# Antibody substitutions against a YlxP-like protein

The target is a YlxP-like protein from Thermoactinomycetaceae.

Target sequence: MHIGLLDCRCLLPGATSLKDKRRAVKSGLSRIRHRLNLSVAEVGAQDNRRWAELAVAGVGSDRRIVEKELQEAMRLLESVHDLEIVDAEISFL

Starting antibody Fv, with VH and VL each numbered sequentially: VH: QVQLVQSGAEVKKPGASVKVSCKGSGYTFTQDDMHWVRQAPGQRLEWIGEIDPESGETKYNQKFKGRVTLTVDISASTAYMELSSLRSEDTAVYYCARLIPSSAGIEMIWGQGTLVTVSS VL: DVVMTQSPLSLPVTPGEPASISCRSSQSGLRVPSKRGRNWYLQKPGQSPQLLIYGASNRASGVPDRFSGSGSGTDFTLKISRVEAEDVGVYYCMQAAKRPYTFGQGTKVEIK

The predicted pose of the binder on its target:
């Protein structure tokens, strides 16, 4: 059994309000939830209009498959308009 | 013109506390996070922590957690760093820095620095 | 913590000659390569650090075009195409991607 975690620190350079930031973050989380069998949440900087801290978790019997799913989640986050990944780390428990 | 103007030099005894101020002007103070960095004589620059002026959320370098407190006064456009239980190795120049993110990168624009000397 | 290692630590130069400073960051785990948090600073004697390069390769406002930055992954370079007397001081690389933010040891550039 493998449990993988993707931690992302993201920048919203175009956000002019907290509402704009939250819309972009929600879009990213939604893309992951609809495309992948992963758990995802905003875990920090919730009240910062410029920054978002996101976490994505997956479980599986094959470490490489879990890693690939987390990498795809990262790619989906990068596809969101005005959301830029500044730091991302995949780790296994 | 964007400026960060810090309070003047301080001399403290071991065990005391110091509070350094940093006044921002020429921009919307709550727009960008405020960071604090120090430089002991002949040593690396060392990140202390950051504060989001709008929410008050702080993040600290673990090395300083428990001894440092970052605060802001939005109405005065001023950030503060308080360091307690001072030791001689806390002698350093303390800088505030405005962090300005963009799609091209992350800029940090620094104040002039505040010398804090800790001696018996 | 991400450890930033600069080379060389001391760089005596002749005015008009090029100079090059390297910075290597430590890496653990699987990480997205990012240039956004890679900065270079010059600290002139008695002054605060001044931003030269941000995002690995973007010159900050007012920085002469003789300064350039490059690199990706863990390896970054600052180049000065022709060193001038006002370029003396200590150069620092920095990463602002992962907390705590960290700096290199500094490279002292001085006229020989």
């Amino acid at each position: 059994m493998h449990i993988g975690l993707l931690d992302c620190r993201c920048l919203l350079p175009g956000a002019t309000s907290l509402k704009d930031k939250r819309r972009a973050v929600k879009s990213g989380l939604s893309r992951i939830r609809h495309r992948l069998n992963l758990s995802v949440a905003e875990v920090g900087a919730q009240d910062n209009r410029r920054w978002a801290e996101l976490a994505v978790a997956g479980v599986g019997s094959d470490r490489r498959i879990v890693e690939k799913e987390l990498q795809e989640a990262m790619r989906l986050l990068e596809s969101v308009h005005d959301l830029e990944i500044v730091d991302a780390e995949i780790s296994f428990l | 013109q964007v400026q960060l103007v810090q309070s003047g030099a301080e001399v403290k005894k071991p065990g005391a506390s110091v509070k350094v101020s940093c006044k921002g002007s020429g921009y919307t103070f709550t727009q960008d996070d405020m960071h604090w960095v120090r430089q002991a004589p002949g040593q690396r620059l060392e990140w202390i922590g950051e504060i989001d002026p709008e929410s008050g959320e702080t993040k600290y370098n673990q090395k300083f957690k428990g001894r440092v407190t970052l605060t802001v006064d939005i109405s005065a456009s001023t950030a503060y760093m308080e360091l307690s239980s001072l030791r001689s190795e806390d002698t350093a120049v303390y800088y505030c820095a405005r962090l300005i993110p963009s799609s091209a990168g992350i800029e940090m624009i620094w104040g002039q620095g505040t010398l804090v000397t800790v001696s018996s | 913590d991400v450890v930033m290692t600069q080379s060389p630590l001391s760089l005596p130069v002749t005015p008009g000659e090029p100079a090059s400073i390297s910075c290597r960051s430590s890496q653990s785990g699987l990480r997205v390569p990012s240039k956004r948090g890679r900065n270079w600073y010059l600290q002139k004697p008695g002054q605060s650090p001044q931003l030269l390069i941000y995002g690995a390769s973007n010159r900050a406002s007012g920085v002469p075009d003789r300064f350039s930055g490059s690199g990706s992954g863990t390896d970054f370079t600052l180049k000065i195409s022709r060193v001038e007397a006002e370029d003396v001081g200590v150069y620092y690389c920095m990463q602002a991607a992962k907390r705590p933010y960290t700096f290199g040891q500094g490279t002292k550039v001085e006229i020989k």

All structures and outcomes here come from computational predictions of the binding interface, and none has been measured.

## VL Y101N

Replacing VL Y101 in CDR-L3 with asparagine lowers predicted affinity. The tyrosine lies against R9, on a strand of the target, and hydrogen bonds to it. With asparagine, the antibody has no reliable placement on the target. The shorter side chain probably cannot reach the arginine or replace the ring's flat surface. The starting sequence remains the working design.

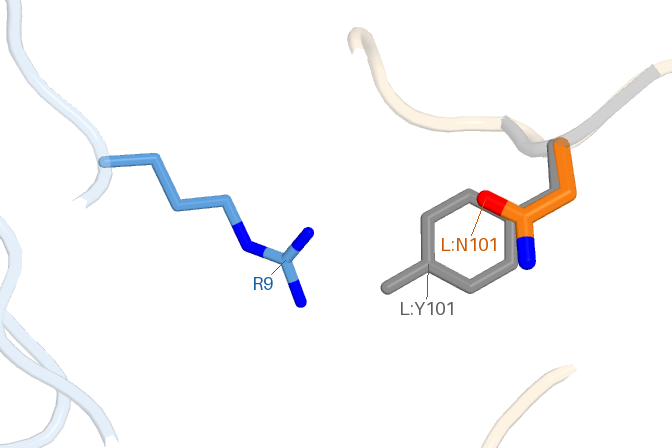
VL Y101N laid onto the earlier design's pose, with the old side chain in gray, the new one in orange and target R9 in blue. The close-ups each come from a single predicted structure, whose polar contacts are dashed; a bond that most other predictions lack is treated as absent in the text.

## VH D32F

The VH D32F mutant is expected to be a weaker binder. This CDR-H1 aspartate forms a salt bridge with R50 in a target loop, and the pose becomes uncertain with phenylalanine in its place. Either the lost charge or the added bulk could be responsible, and the aspartate stays.

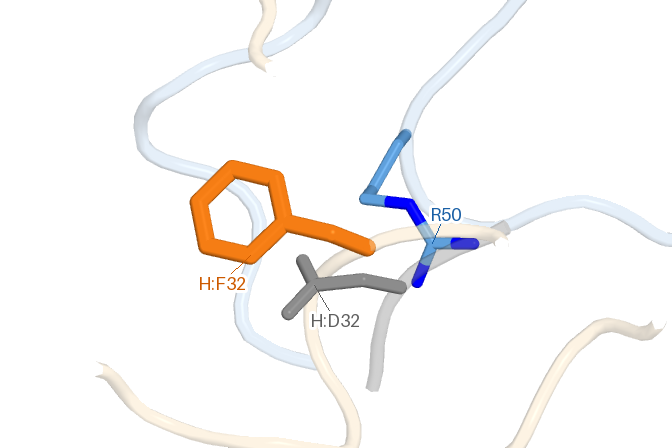
VH D32F beside target R50.

## VL A97L

With VL A97L, predicted affinity is lower. The CDR-L3 alanine hydrogen bonds to target R9 through its backbone and rests against target V86. Leucine could in principle make the same backbone bond, yet the mutant yields no dependable pose. A space that fits a methyl group may be too tight for a branched side chain, so alanine is retained.

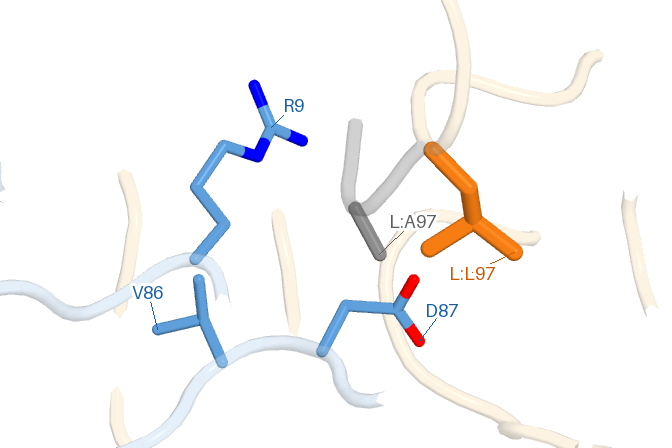
VL A97L with target R9, V86 and D87.

## VL R99H

VL R99H gives a higher predicted affinity. The original CDR-L3 arginine makes a salt bridge with target E53, but it also holds a positive charge close to target R9. Histidine gives up the salt bridge and instead lies against R9 and hydrogen bonds to it. Elsewhere, VL S34 gains contact with target V86.

Histidine is mostly uncharged at neutral pH, so it plausibly turns a repulsive neighbor of R9 into a partner. A salt bridge can be worth losing when its charge is poorly suited to the surroundings. VL R99H joins the working design.

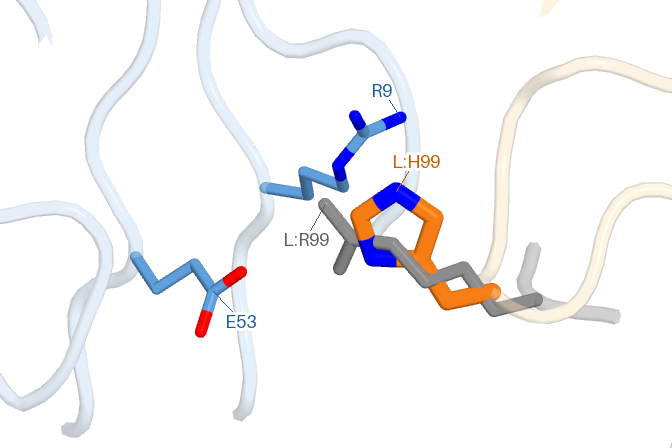
VL R99H with target R9 and E53.

## VL L30H

Predicted affinity is about the same after VL L30H. In CDR-L1, the leucine side chain touches target E67 and I90. Histidine trades those contacts for a hydrogen bond to target R63, while VL S34 gains one to the backbone of target V86.

Both leucine and histidine make a backbone-to-backbone hydrogen bond with target I90. That shared anchor may explain why a polar contact can stand in for nonpolar packing here. The working design keeps leucine.

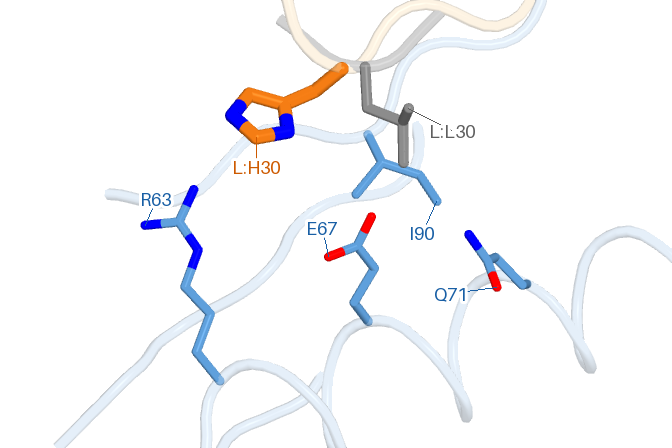
VL L30H among target R63, E67, Q71 and I90.

## VH I106F

Phenylalanine in place of VH I106 is expected to make a weaker binder. In the working design, this CDR-H3 isoleucine leans on target W51. Phenylalanine keeps that contact and also reaches target L11 and V86, and VL S28 picks up a hydrogen bond to target E89.

The contacts do not explain the decline, and they show that touching more of the target need not improve a design. Isoleucine stays.

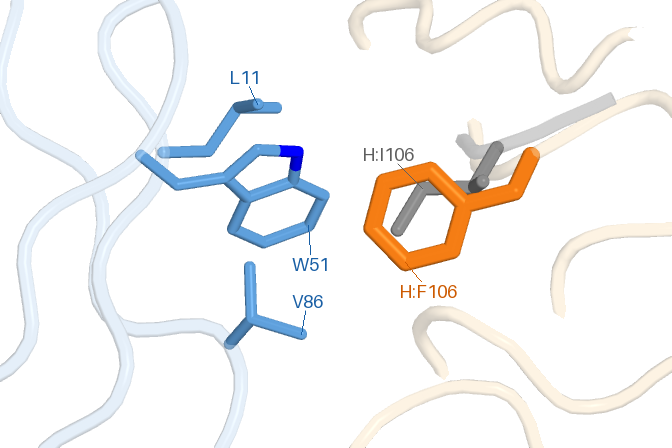
VH I106F with target L11, W51 and V86.

## VH Q31D

Predicted affinity is much lower for VH Q31D. The CDR-H1 glutamine uses its backbone to hydrogen bond with target R49 and R50, whereas the mutant cannot be placed with confidence. Aspartate has the same backbone groups and a charge that would seem to suit arginines, so these contacts offer no clear reason for the loss. The substitution is set aside.

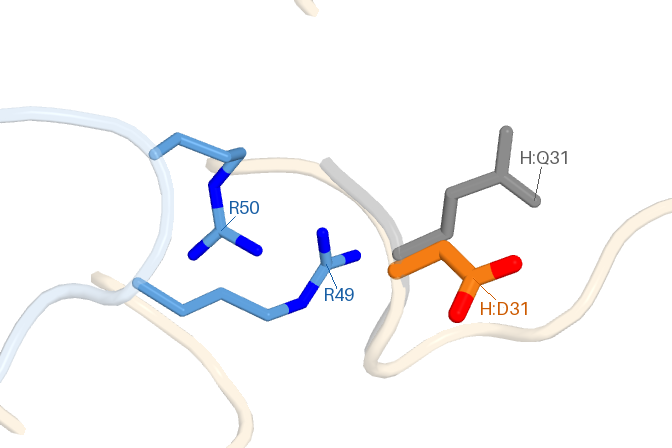
VH Q31D laid onto the earlier design's pose, beside target R49 and R50.

## VH D52I

The VH D52I mutant is expected to be a far weaker binder. In the working design, this CDR-H2 aspartate forms a salt bridge with target R50. Isoleucine leaves the complex without a trustworthy pose. The likely problem is that it removes the arginine's charged partner and puts a hydrocarbon beside a very polar target loop. The aspartate is kept.

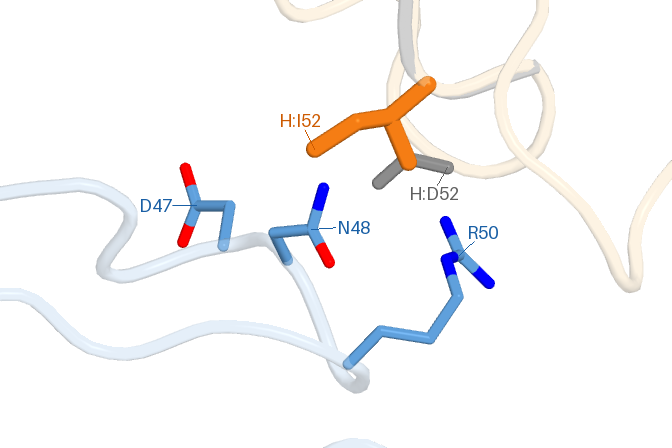
VH D52I laid onto the earlier design's pose, with target D47, N48 and R50.

## VH P101V

Changing VH P101 to valine raises predicted affinity. The CDR-H3 proline contacts only target L11, while valine nestles against L11, P13 and W51. VH I106 also comes into contact with target L11.

These target residues form a hydrophobic patch, which a compact, branched side chain appears to cover well. Removing proline's backbone constraint may also help the loop settle. VH P101V is carried forward alongside VL R99H.

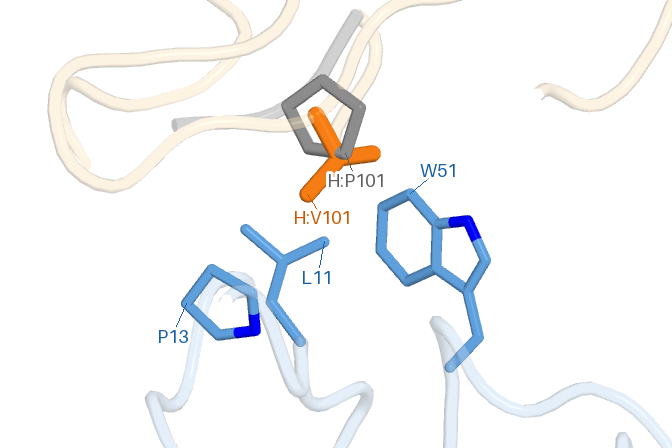
VH P101V with target L11, P13 and W51.

## VL Y101W

VL Y101W sharply lowers predicted affinity. Where tyrosine lies against target R9 and hydrogen bonds to it, tryptophan only grazes R9 and W51. The backbones of VL A96 and A97 also lose their hydrogen bonds to R9, and VL R31 loses its salt bridge with target D87.

An aromatic ring alone is evidently not enough. Tryptophan lacks the hydroxyl, and its larger ring probably disturbs the way CDR-L3 gathers around the arginine. Tyrosine remains.

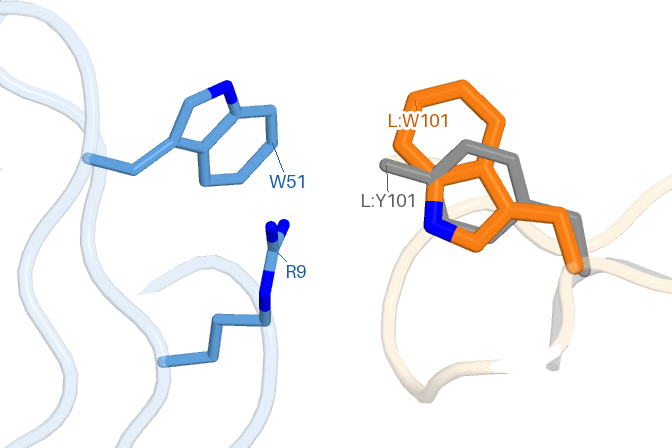
VL Y101W with target R9 and W51.

## VL K98R

The VL K98R substitution leaves predicted affinity essentially unchanged. The CDR-L3 lysine rests against target D87 and forms a salt bridge with target E89. Arginine still touches D87 and moves the salt bridge there too. This acidic strand seems to accept either positive side chain, and the working design keeps lysine.

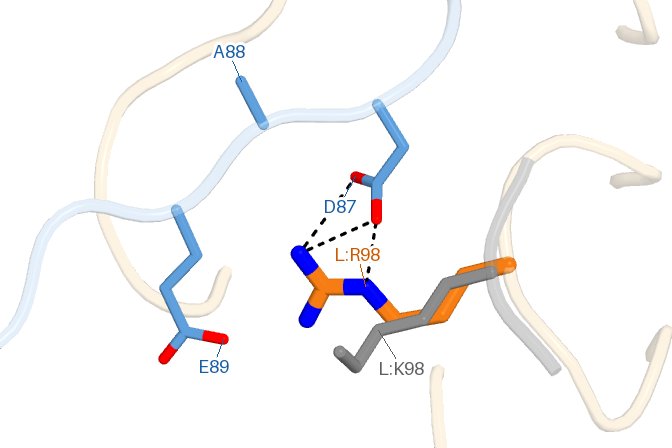
VL K98R beside target D87, A88 and E89.

## VH Q31D with VH V101 in place

Made in the current working design, VH Q31D has little effect on predicted affinity. The glutamine backbone here hydrogen bonds to target R50, and the aspartate backbone bonds to both R49 and R50, with no salt bridge from the new charge. VL S34 gains a backbone-to-backbone hydrogen bond with target V86, while VL R36 loses contact with that residue.

The same substitution was heavily penalized before VH P101V. Better CDR-H3 packing may make the interface more tolerant, though variability in the predictions could also contribute. Glutamine is retained.

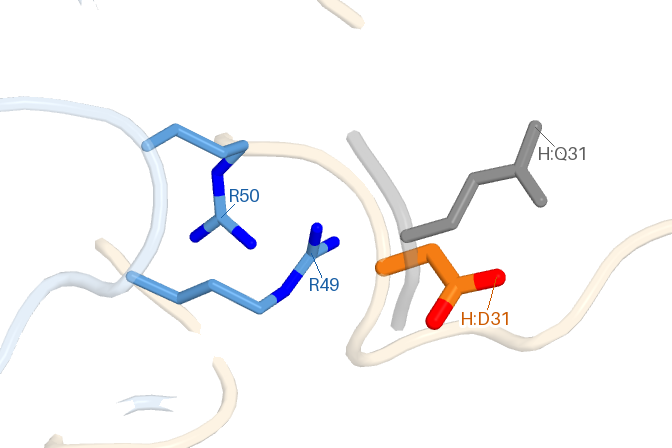
VH Q31D with target R49 and R50.

## VL A96G

The VL A96G mutant is expected to be a stronger binder. Alanine and glycine both hydrogen bond to target R9 through the backbone, so the direct interaction is unchanged. Next door, VL A97 regains contact with target V86, while VH I106 loses touch with target L11.

Glycine's small size and backbone freedom may let CDR-L3 sit more comfortably, although the contacts do not settle the cause. VL A96G enters the working design.

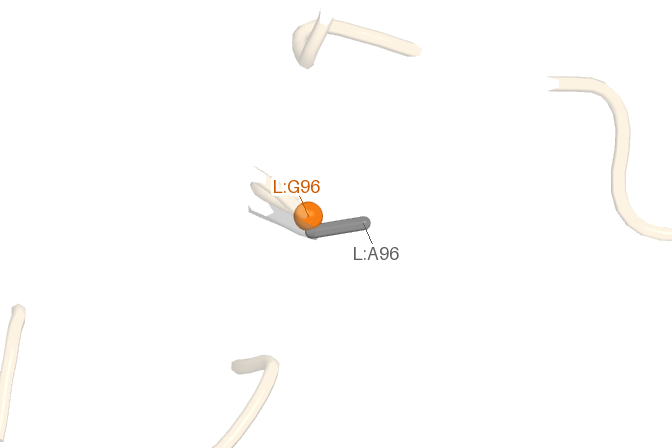
VL A96G, with no target residue close enough to be drawn.

## VL Y101E

With glutamate replacing VL Y101, predicted affinity is far lower. A negative charge might look like a natural partner for target R9, but the tyrosine's packing and hydrogen bond give way to an unreliable pose. Together with the asparagine and tryptophan mutants, this suggests that the site needs tyrosine's particular combination of ring size and hydroxyl. The working design is unchanged.

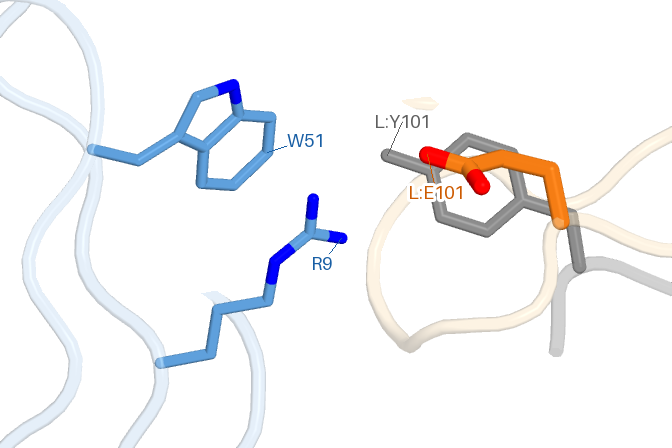
VL Y101E with target R9 and W51.

## VH V101F

VH V101F is expected to produce a much weaker binder. Valine fits against target L11, P13 and W51, whereas phenylalanine yields no convincing placement. Proline, valine and phenylalanine are all nonpolar, so size and shape probably separate them, with the aromatic ring too large for this spot. Valine stays.

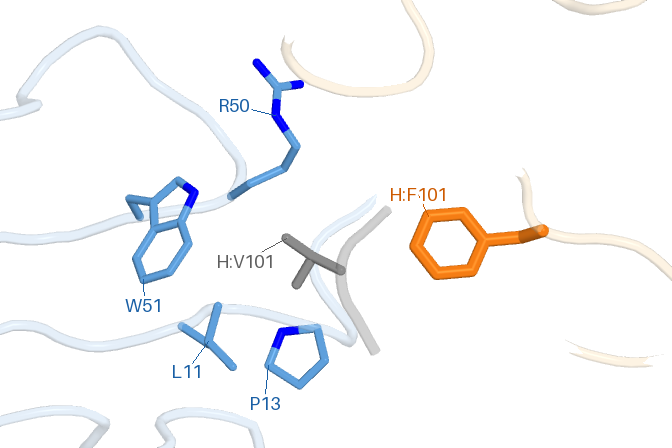
VH V101F laid onto the earlier design's pose, with target L11, P13, R50 and W51.

## VH D33K

Predicted affinity falls steeply with VH D33K. The CDR-H1 aspartate hydrogen bonds to target N48 and W51 and forms a salt bridge with target R50. The lysine mutant's position on the target is uncertain. Its longer, positive side chain cannot accept hydrogen bonds as a carboxylate does and would likely repel R50. It is not carried forward.

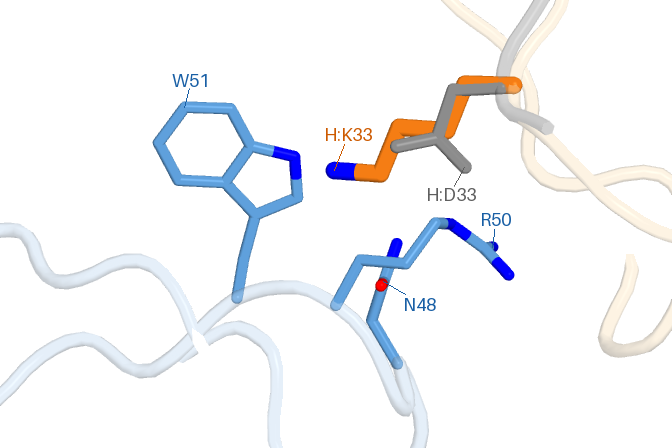
VH D33K laid onto the earlier design's pose, with target N48, R50 and W51.

## VH E54Q

VH E54Q is expected to bind about as well as the working design. The CDR-H2 glutamate only brushes target R50, and glutamine makes no consistent contact with the target. Unlike VH D33 and D52, this acid appears too peripheral for its charge to matter much. Glutamate is left in place.

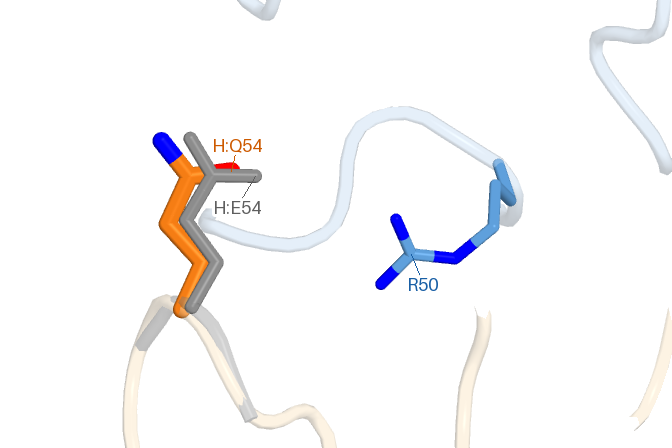
VH E54Q near target R50.

## VH I106D

The VH I106D mutant has a lower predicted affinity. Isoleucine sits against target W51, while aspartate makes only glancing contact with L11 and W51.

The surrounding interface shifts too. VH E54 gains a salt bridge with target R49, VH E57 meets target A45, and VH V101 meets target R50. However, VH D33 and D52 lose their salt bridges with R50, and VH D33 loses its hydrogen bond to W51. A charge beside the hydrophobic patch seems to cost more than the new contacts repay, and isoleucine is kept.

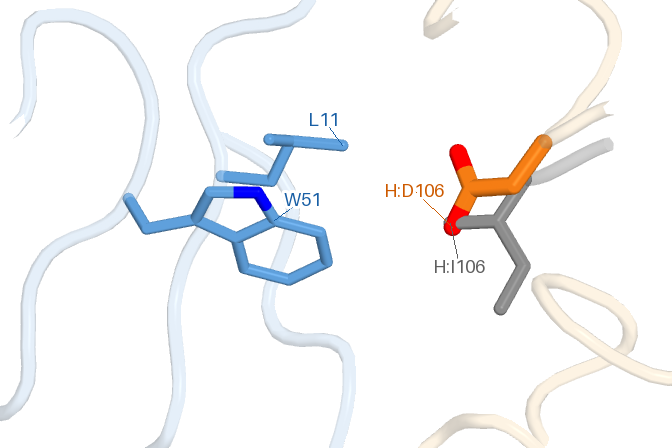
VH I106D with target L11 and W51.

## VH P101V with VL A96G/R99H

The best design in the series combines VH P101V with VL A96G/R99H. It is expected to be a far stronger binder than the start, and its interface is predicted with confidence.

Final sequence: VH: QVQLVQSGAEVKKPGASVKVSCKGSGYTFTQDDMHWVRQAPGQRLEWIGEIDPESGETKYNQKFKGRVTLTVDISASTAYMELSSLRSEDTAVYYCARLIVSSAGIEMIWGQGTLVTVSS VL: DVVMTQSPLSLPVTPGEPASISCRSSQSGLRVPSKRGRNWYLQKPGQSPQLLIYGASNRASGVPDRFSGSGSGTDFTLKISRVEAEDVGVYYCMQGAKHPYTFGQGTKVEIK

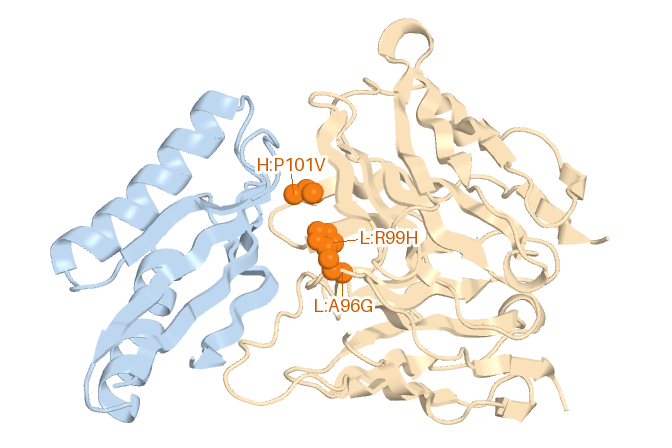
The whole final complex, with the target in pale blue, the binder in pale orange and the side chains that differ from the start as orange spheres.

## What this target wants from a binder

Around target R9, the predictions favor a close-fitting CDR-L3. Tyrosine at VL 101 and histidine at VL 99 supply rings and hydrogen bonds, while glycine at VL 96 and alanine at VL 97 engage the arginine through their backbones. Avoid arginine at VL 99, added bulk at VL 97 and replacements for VL Y101.

At the hydrophobic patch of target L11, P13 and W51, they favor branched, nonpolar side chains of moderate size: valine at VH 101 and isoleucine at VH 106. Phenylalanine fares worse at both positions, as does aspartate at VH 106.

The target loop bearing R50 is best matched by aspartates at VH 33 and 52. VH D32 is also preferred to phenylalanine, although its salt bridge is absent from the final model. Hydrophobic or positive replacements in this acidic group are disfavored.

Along the target strand from E84 to I90, the final model pairs VL R31, R36 and K98 with acidic residues and adds backbone hydrogen bonds from CDR-L1. There is some latitude here, with histidine tolerated at VL 30 and arginine at VL 98. Overall, the predictions favor charges that suit all their neighbors and side chains that fit the available space without overfilling it.